# Substitutions in a minibinder against a phage integrase

The target was a phage integrase from Actinobacillus minor, possibly a single domain of it.

Target sequence: MKIKNAKPKAKDYSLFDGYNLHLLIKPNNSKLWKFIYQSPETGKRIKLSLGKYPFKTLTEAREEARNYYKLLSDGICPKTHLE

Starting binder sequence: SNYSNELYVDLDGKRAYIGFEERRDAQRYANALSRALPNIPMEIIREGLLFDLYLFFPKSASDDAILDYAEMILNVVDRVEREVEAERRLQ

Computed backbone of the complex, before any changes:
């Protein structure tokens, strides 16, 4: 993922980094880490906020995303697991 | 339904998609995008409760070319959203 080249556009867009990790880029140049997945319980698309770039680093965001991805591979909904 | 859906871009996968709650909305945006991007294949795929409109970029496309496509896509999305809002005001 080339975060330095991720420039804001007129509308929200997200860059995928693998393991369901996304960087949401807002028009005001805010950059928010998201873990986006389909709930195994409901089928709904869920977007978990993982923190703000650069306070949350790429390495930290990847680690969290990999942990949630493991839960999904076991059929466990990350949102429900956090509750 | 949410007409301001976020664009998801996969630079390595050479593709992007937008999620819609209804197939009809996905098809409307696909029609508009096909006119603006006639050489970009598109497919609507049901993923859970959503209909994801995928756009597939050339394998040779650079990251910068894909981000240029993303800009074009977002401009079309904004135009269609304005058309939908205008239709609502006539009700």
């Amino acid at each position: 993922m080339k975060i330095k080249n991720a420039k804001p556009k007129a509308k929200d867009y997200s860059l995928f980094d693998g393991y369901n990790l996304h960087l949401l880029i807002k028009p005001n140049n805010s950059k928010l880490w998201k873990f986006i997945y389909q709930s195994p319980e409901t089928g709904k698309r869920i977007k978990l906020s993982l923190g703000k770039y650069p306070f949350k680093t790429l390495t930290e965001a990847r680690e969290e995303a990999r942990n949630y991805y493991k839960l999904l591979s076991d059929g466990i909904c990350p949102k429900t697991h956090l509750e | 339904s949410n007409y301001s859906n976020e664009l998801y871009v996969d630079l390595d996968g050479k593709r992007a998609y937008i999620g819609f709650e209804e197939r009809r909305d996905a098809q409307r945006y696909a029609n508009a995008l096909s006119r603006a991007l006639p050489n970009i294949p598109m497919e609507i795929i049901r993923e859970g409760l959503l209909f994801d409109l995928y756009l597939f970029f050339p394998k040779s496309a650079s990251d910068d070319a894909i981000l240029d496509y993303a800009e074009m896509i977002l401009n079309v999305v904004d135009r269609v959203e304005r058309e939908v809002e205008a239709e609502r005001r006539l009700q």

All structures and binding outcomes described here were computed, and none was measured.

## Round 1: Leu11 to Pro

Changing binder leucine 11 to proline left predicted binding essentially unchanged. This loop residue traded its contact with target Leu15 for one with Met1. Binder Asp63 and Leu67 also reached Met1, while Asp63 lost its salt bridge to target Lys2. Gains and losses may have balanced, and the starting design was kept.

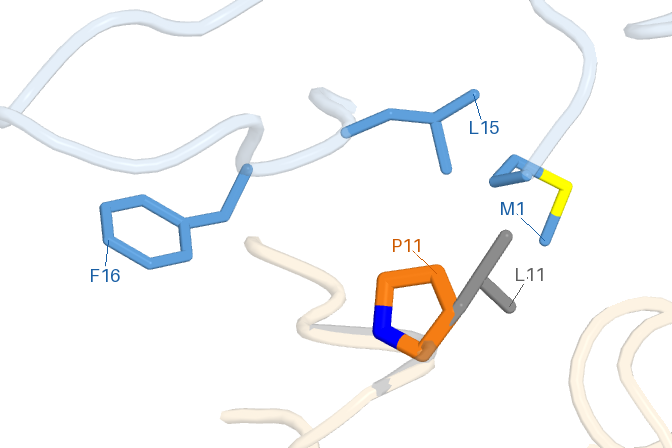
Leucine 11 to proline near target Met1, Leu15 and Phe16, with the old side chain gray, the new one orange and target residues blue. Throughout, dashed lines are the polar contacts of just the one model drawn; the text counts only contacts that most of the models share.

## Round 2: Val9 to Tyr, Leu67 to Tyr

Binder valine 9 to tyrosine with leucine 67 to tyrosine was strongly disfavored by the calculation, which found no reliable placement for the binder. Val9, in the first strand, had made backbone hydrogen bonds with target Ser14 and Phe16 and rested against Leu15. Leu67, in the second helix, had a backbone hydrogen bond with target Lys9. Either large ring might have crowded the interface.

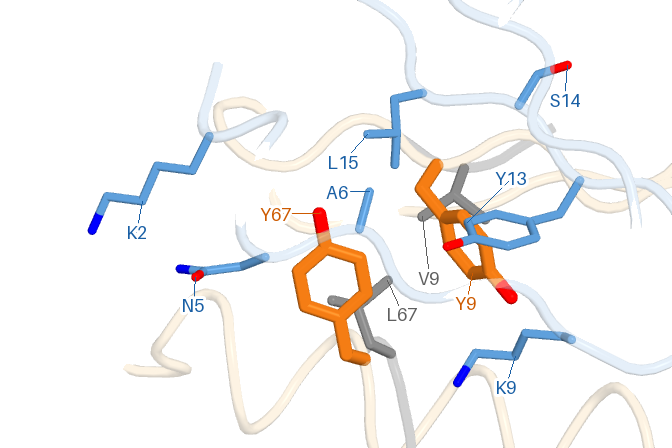
Valine 9 and leucine 67 to tyrosine, near target Lys9, Tyr13, Ser14 and Leu15.

## Round 3: Asp78 to Leu

Binder aspartate 78 to leucine was predicted to strengthen binding. The aspartate, in the second helix, had only grazed target Lys11, whereas leucine packed against it. Lysine carries a long hydrocarbon stem beneath its charge, which probably suited a nonpolar neighbor. This became the best design so far.

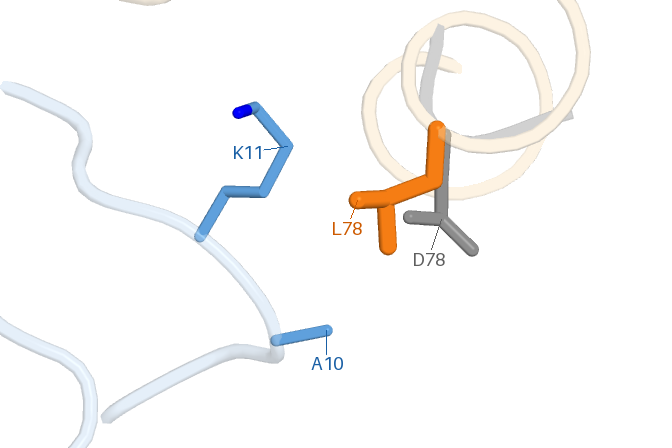
Aspartate 78 to leucine beside target Ala10 and Lys11.

## Round 4: Leu74 to Pro, Asn75 to Gln

Predicted binding was sharply reduced by binder leucine 74 to proline with asparagine 75 to glutamine. Leu74 had touched target Lys9, Lys11 and Tyr13, but proline kept only Lys11. Gln75 lost the asparagine's marginal contact with target Ala10, and binder Val77 and Glu81 both let go of Lys11. Proline lacks the backbone NH that a helix needs, so it plausibly distorted this stretch. Both were discarded.

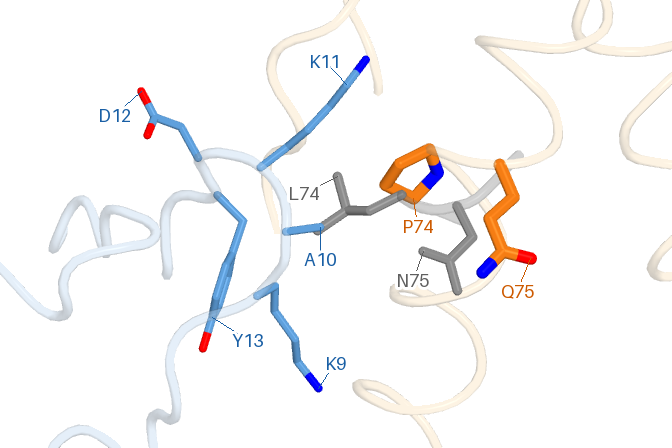
Leucine 74 to proline and asparagine 75 to glutamine, with target Lys9 through Tyr13.

## Round 5: Val9 to Lys, Glu81 to Asp

Binder valine 9 to lysine with glutamate 81 to aspartate was predicted to destabilize the complex severely, leaving no trustworthy pose. The pair put a charge where valine had met nonpolar target Leu15, and shortened the acid that had formed a salt bridge with target Lys11. Either could have mattered, although Val9 had now been replaced in two designs with this outcome.

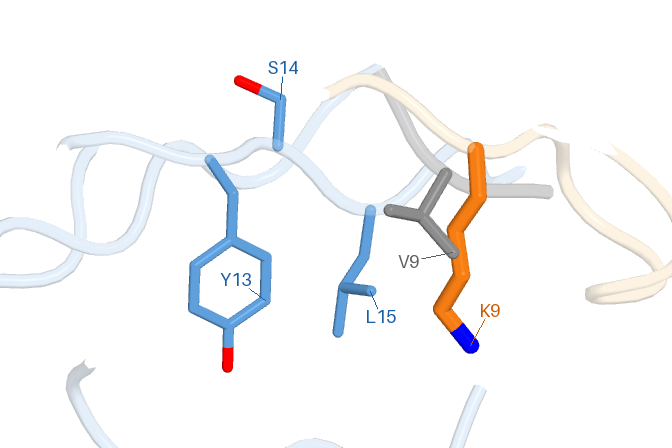
Valine 9 to lysine near target Tyr13, Ser14 and Leu15, with the variant laid onto the earlier pose.

## Round 6: Asp63 to Glu, Leu67 to Arg, Leu74 to His

Together, binder aspartate 63 to glutamate, leucine 67 to arginine and leucine 74 to histidine greatly reduced predicted binding. No dependable pose emerged. Asp63 had paired with target Lys2, and both leucines had packed against target Lys9. Arginine might have repelled that lysine, and histidine might have been too polar for Leu74's site, but the effects could not be separated.

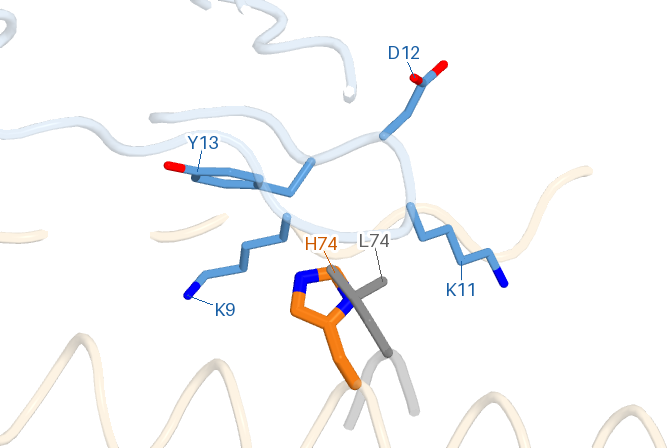
Leucine 74 to histidine near target Lys9, Lys11, Asp12 and Tyr13.

## Round 7: Tyr8 to Met, Asp52 to Glu, Asp63 to Val

The calculation heavily disfavored binder tyrosine 8 to methionine, aspartate 52 to glutamate and aspartate 63 to valine. The binder adopted a different pose. Position 8 left target Ser14, Ile36 and Lys47 for Tyr13 and Leu15, position 52 lost its salt bridge to target Arg45, and position 63 moved from target Lys2 to Gln38 and Arg45. The original ring and acids may have helped set the binder's orientation.

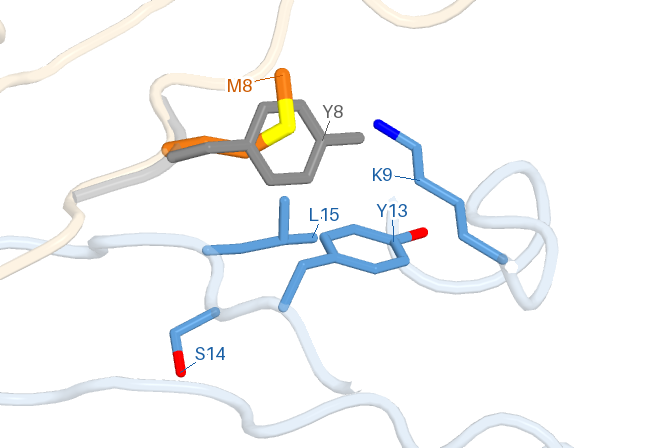
Tyrosine 8 to methionine near target Lys9, Tyr13, Ser14 and Leu15, with the old binder laid onto the new pose.

## Round 8: Leu74 to Ala

On its own, binder leucine 74 to alanine was predicted to weaken binding greatly. Leucine's packing against target Lys9, Lys11 and Tyr13 shrank to a faint touch on Lys11. Elsewhere, binder Leu7 gained contact with target Tyr13, and binder Gly48 lost a backbone hydrogen bond to target Gln38. Alanine suits helices well, so the missing nonpolar bulk was the likely cause. Leu74 stayed.

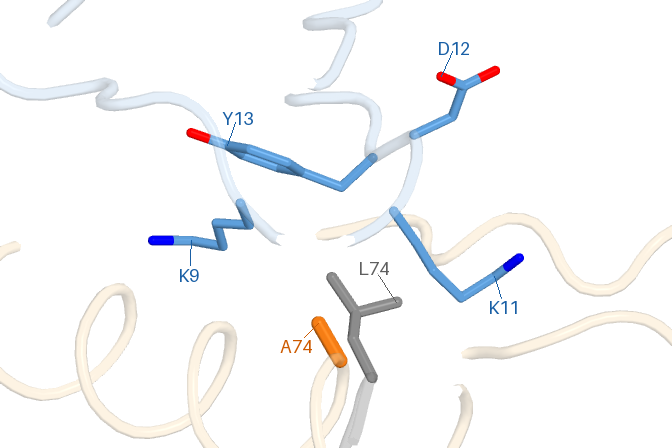
Leucine 74 to alanine among target Lys9, Lys11, Asp12 and Tyr13.

## Round 9: Tyr8 to Phe, Gly19 to Pro, Met72 to Arg

With binder tyrosine 8 to phenylalanine, glycine 19 to proline and methionine 72 to arginine, predicted binding improved. Without the hydroxyl, position 8 lost its hydrogen bond to target Lys47, but its ring kept Ser14 and Ile36 and added His22. Position 19 still only brushed target Arg45, position 72 still had no stable target contact, and binder Gly48 lost its bond to target Gln38. Ring packing may have helped, though no substitution was isolated. All three were carried forward.

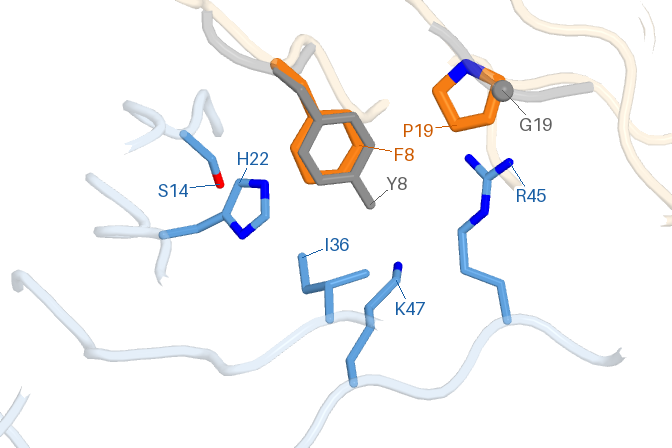
Tyrosine 8 to phenylalanine and glycine 19 to proline, with target Ser14, His22, Ile36, Arg45 and Lys47.

## Round 10: Asn5 to Trp, Leu49 to Lys

Binder asparagine 5 to tryptophan with leucine 49 to lysine was disfavored by the calculation. Trp5 packed against target Lys11, which asparagine had scarcely reached, but binder Leu74 and Val77 lost that residue. Lys49 gave up the leucine's contacts with target Gly43 and Lys44, perhaps through charge repulsion. A salt bridge gained between binder Glu71 and target Lys9 apparently did not compensate.

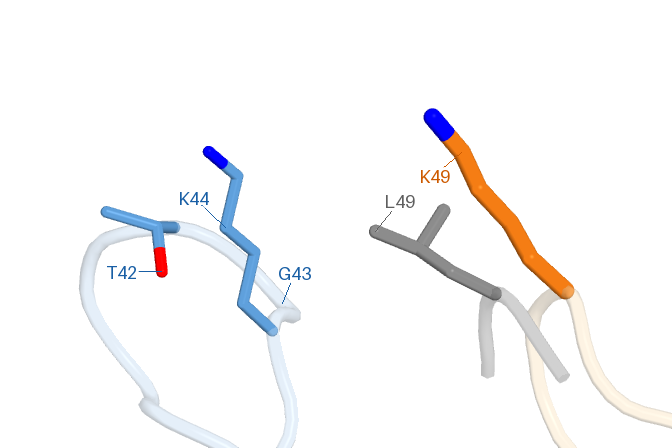
Leucine 49 to lysine beside target Thr42, Gly43 and Lys44.

## Round 11: Glu6 to Lys, Leu49 to Val

Predicted binding was much reduced after binder glutamate 6 to lysine and leucine 49 to valine. At position 6, a salt bridge with target Lys47 became a close approach of two positive charges, a likely penalty. The shorter Val49 lost target Lys44 and hardly reached Gly43. Despite new contacts from binder Tyr3 to target Lys47 and binder Glu47 to target Arg45, the pair was dropped.

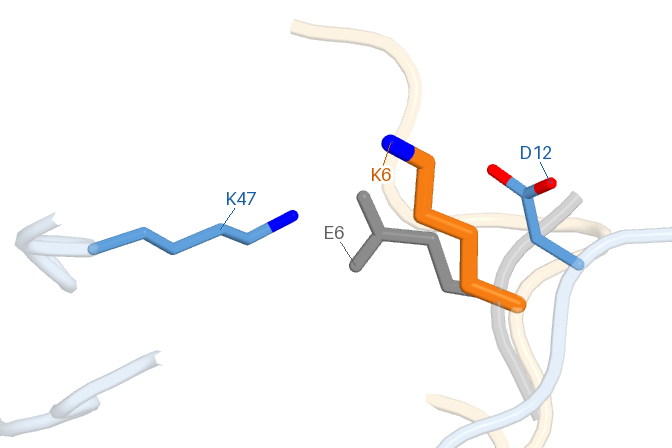
Glutamate 6 to lysine near target Asp12 and Lys47.

## Round 12: Leu7 to Pro, Leu50 to Pro, Leu67 to Phe

Binder leucine 7 to proline, leucine 50 to proline and leucine 67 to phenylalanine were together predicted to destabilize the complex substantially. Pro7 kept its contacts with target Tyr13 and Ser14, and Phe67 gained packing against target Asn5, Ala6 and Leu15. However, Pro50 lost target Arg45, binder Leu49 lost target Gly43, and binder Glu6 approached the like-charged target Asp12. Both prolines fell in strands, whose geometry they may have disturbed.

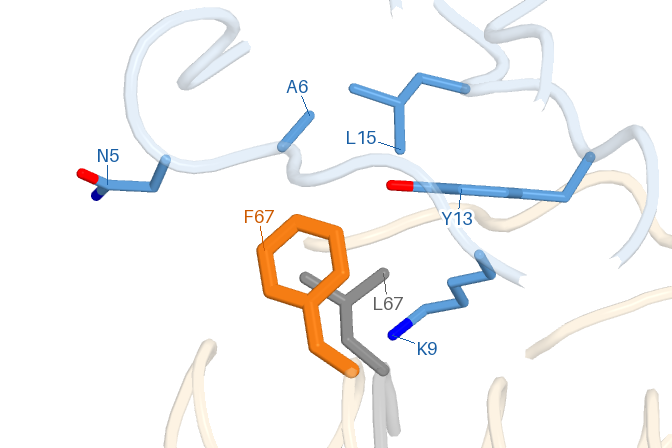
Leucine 67 to phenylalanine among target Asn5, Ala6, Lys9, Tyr13 and Leu15.

## Round 13: Tyr17 to Phe, Ala70 to Ser

Binder tyrosine 17 to phenylalanine with alanine 70 to serine made little difference to predicted binding. Either ring only skimmed target Arg45, and serine loosened the alanine's contact with target Lys9. Both positions seemed tolerant of these small changes, and the best design so far was retained.

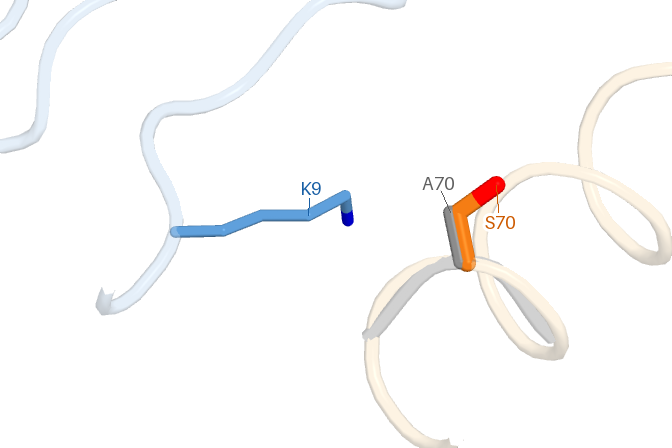
Alanine 70 to serine beside target Lys9.

## Round 14: Phe8 to Tyr, Asp10 to Ala

Binder phenylalanine 8 to tyrosine with aspartate 10 to alanine was predicted to weaken binding. Tyr8 kept target Ser14, His22 and Ile36 and added Phe16, which binder Tyr17 also reached. Ala10 touched Phe16 as the aspartate had. These contacts did not explain the decline. It agreed with a preference for phenylalanine at position 8, but removing Asp10 could equally have been responsible.

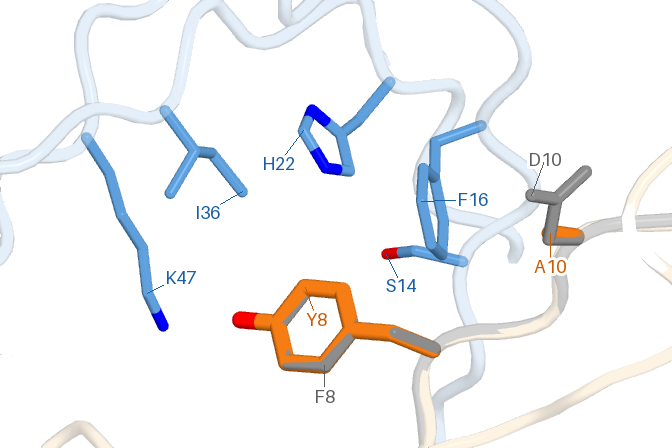
Phenylalanine 8 to tyrosine and aspartate 10 to alanine, with target Ser14, Phe16, His22, Ile36 and Lys47.

## Round 15: Tyr3 to Ser

Predicted binding was about the same with binder tyrosine 3 to serine. This loop tyrosine had made only glancing contact with target Lys47, and serine made no lasting contact. The ring probably contributed little, and the substitution was not adopted.

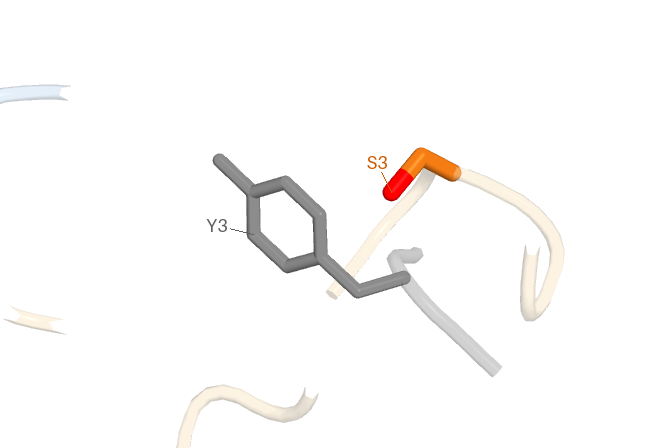
Tyrosine 3 to serine, with the old binder laid onto the new pose and no target residue close enough to draw.

## Round 16: Leu49 to Tyr

The calculation was indifferent to binder leucine 49 to tyrosine. The ring held on to target Gly43 but not Lys44, suggesting that the Lys44 contact was dispensable. Unlike lysine and valine earlier, tyrosine was both large and uncharged, which may have preserved the Gly43 packing. Leucine was kept.

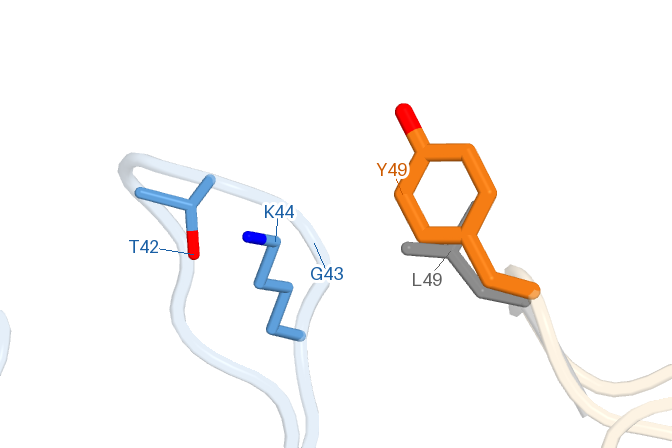
Leucine 49 to tyrosine beside target Thr42, Gly43 and Lys44.

## Round 17: Leu11 to Lys, Leu50 to Met

Binder leucine 11 to lysine with leucine 50 to methionine reduced predicted binding. Methionine still packed against target Arg45, while the new lysine lost target Leu15. Binder Glu71 gained a salt bridge to target Lys9, and binder Glu81 packed against target Lys11. Proline at position 11 had also lost Leu15, without penalty, so the added positive charge or the absence of any replacement contact may have mattered here.

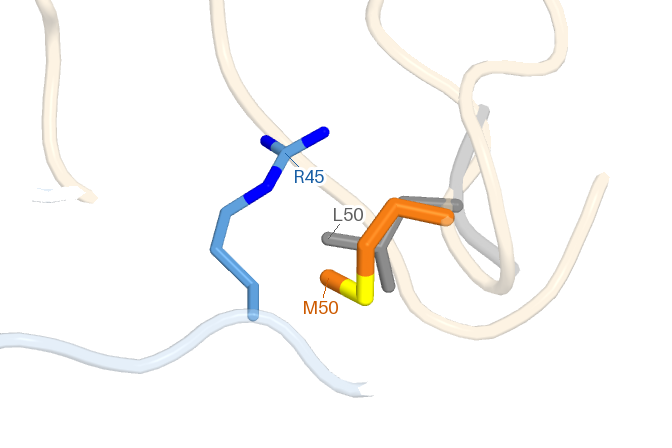
Leucine 50 to methionine against target Arg45.

## Round 18: Ser4 to Asp, Glu71 to Asp

Binder serine 4 to aspartate with glutamate 71 to aspartate was favored by the calculation. In the best design so far, Glu71 had only packed against target Lys9, whereas the shorter Asp71 also formed a salt bridge. Asp4 remained at the fringe of target Lys11, where its charge might have added attraction. Their shares were not separated, and both were kept.

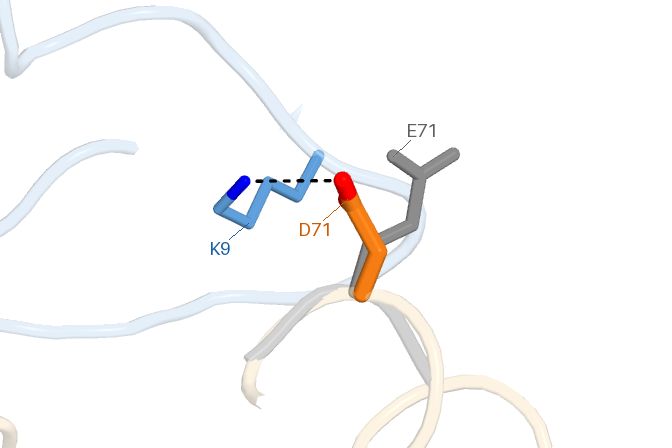
Glutamate 71 to aspartate beside target Lys9.

## The final design

The best design overall came from round 18. It carried Asp4, Phe8, Pro19, Asp71, Arg72 and Leu78, had a confidently modelled interface, and was strongly favored over the start by the calculation.

Final binder sequence: SNYDNELFVDLDGKRAYIPFEERRDAQRYANALSRALPNIPMEIIREGLLFDLYLFFPKSASDDAILDYADRILNVVLRVEREVEAERRLQ

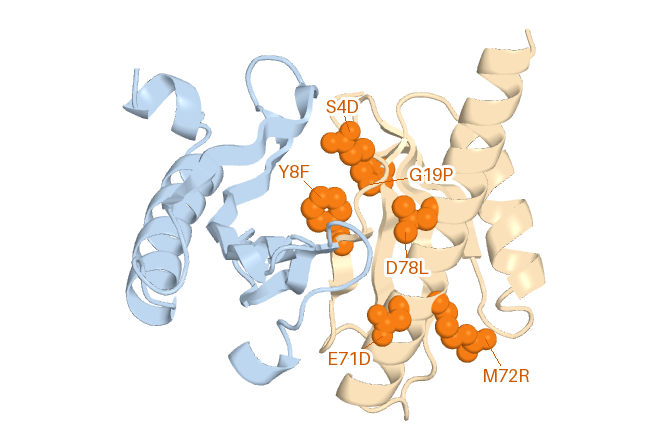
The final complex, with the target pale blue, the binder pale orange and side chains differing from the start as orange spheres.

## What this target wants from a binder

The predictions favored a binder strand paired with the target's, through backbone hydrogen bonds from Leu7 and Val9 to target Ser14 and Phe16. Along it, they favored compact, nonpolar Val9 against target Leu15 and an aromatic ring at position 8, phenylalanine in the best design, against target Ser14, His22 and Ile36.

On the binder's second helix, they favored sizable nonpolar side chains. The clearest evidence came from single substitutions: Leu74 against target Lys9, Lys11 and Tyr13, and Leu78 against target Lys11. In the binder's loop, position 49 accepted leucine or tyrosine against target Gly43, and neighboring Leu50 lay along target Arg45.

Around this packing, the favored design matched acids to the target's positive charges: binder Glu6 to Lys47, Asp52 to Arg45, Asp71 to Lys9 and Glu81 to Lys11.

The predictions argued most directly against shrinking binder Leu74. Less certainly, because these substitutions came in combinations, they disfavored replacing Val9 with large or charged residues, placing positive charges at binder positions 6, 11, 49 or 67, and putting proline into the contacting strands or helix.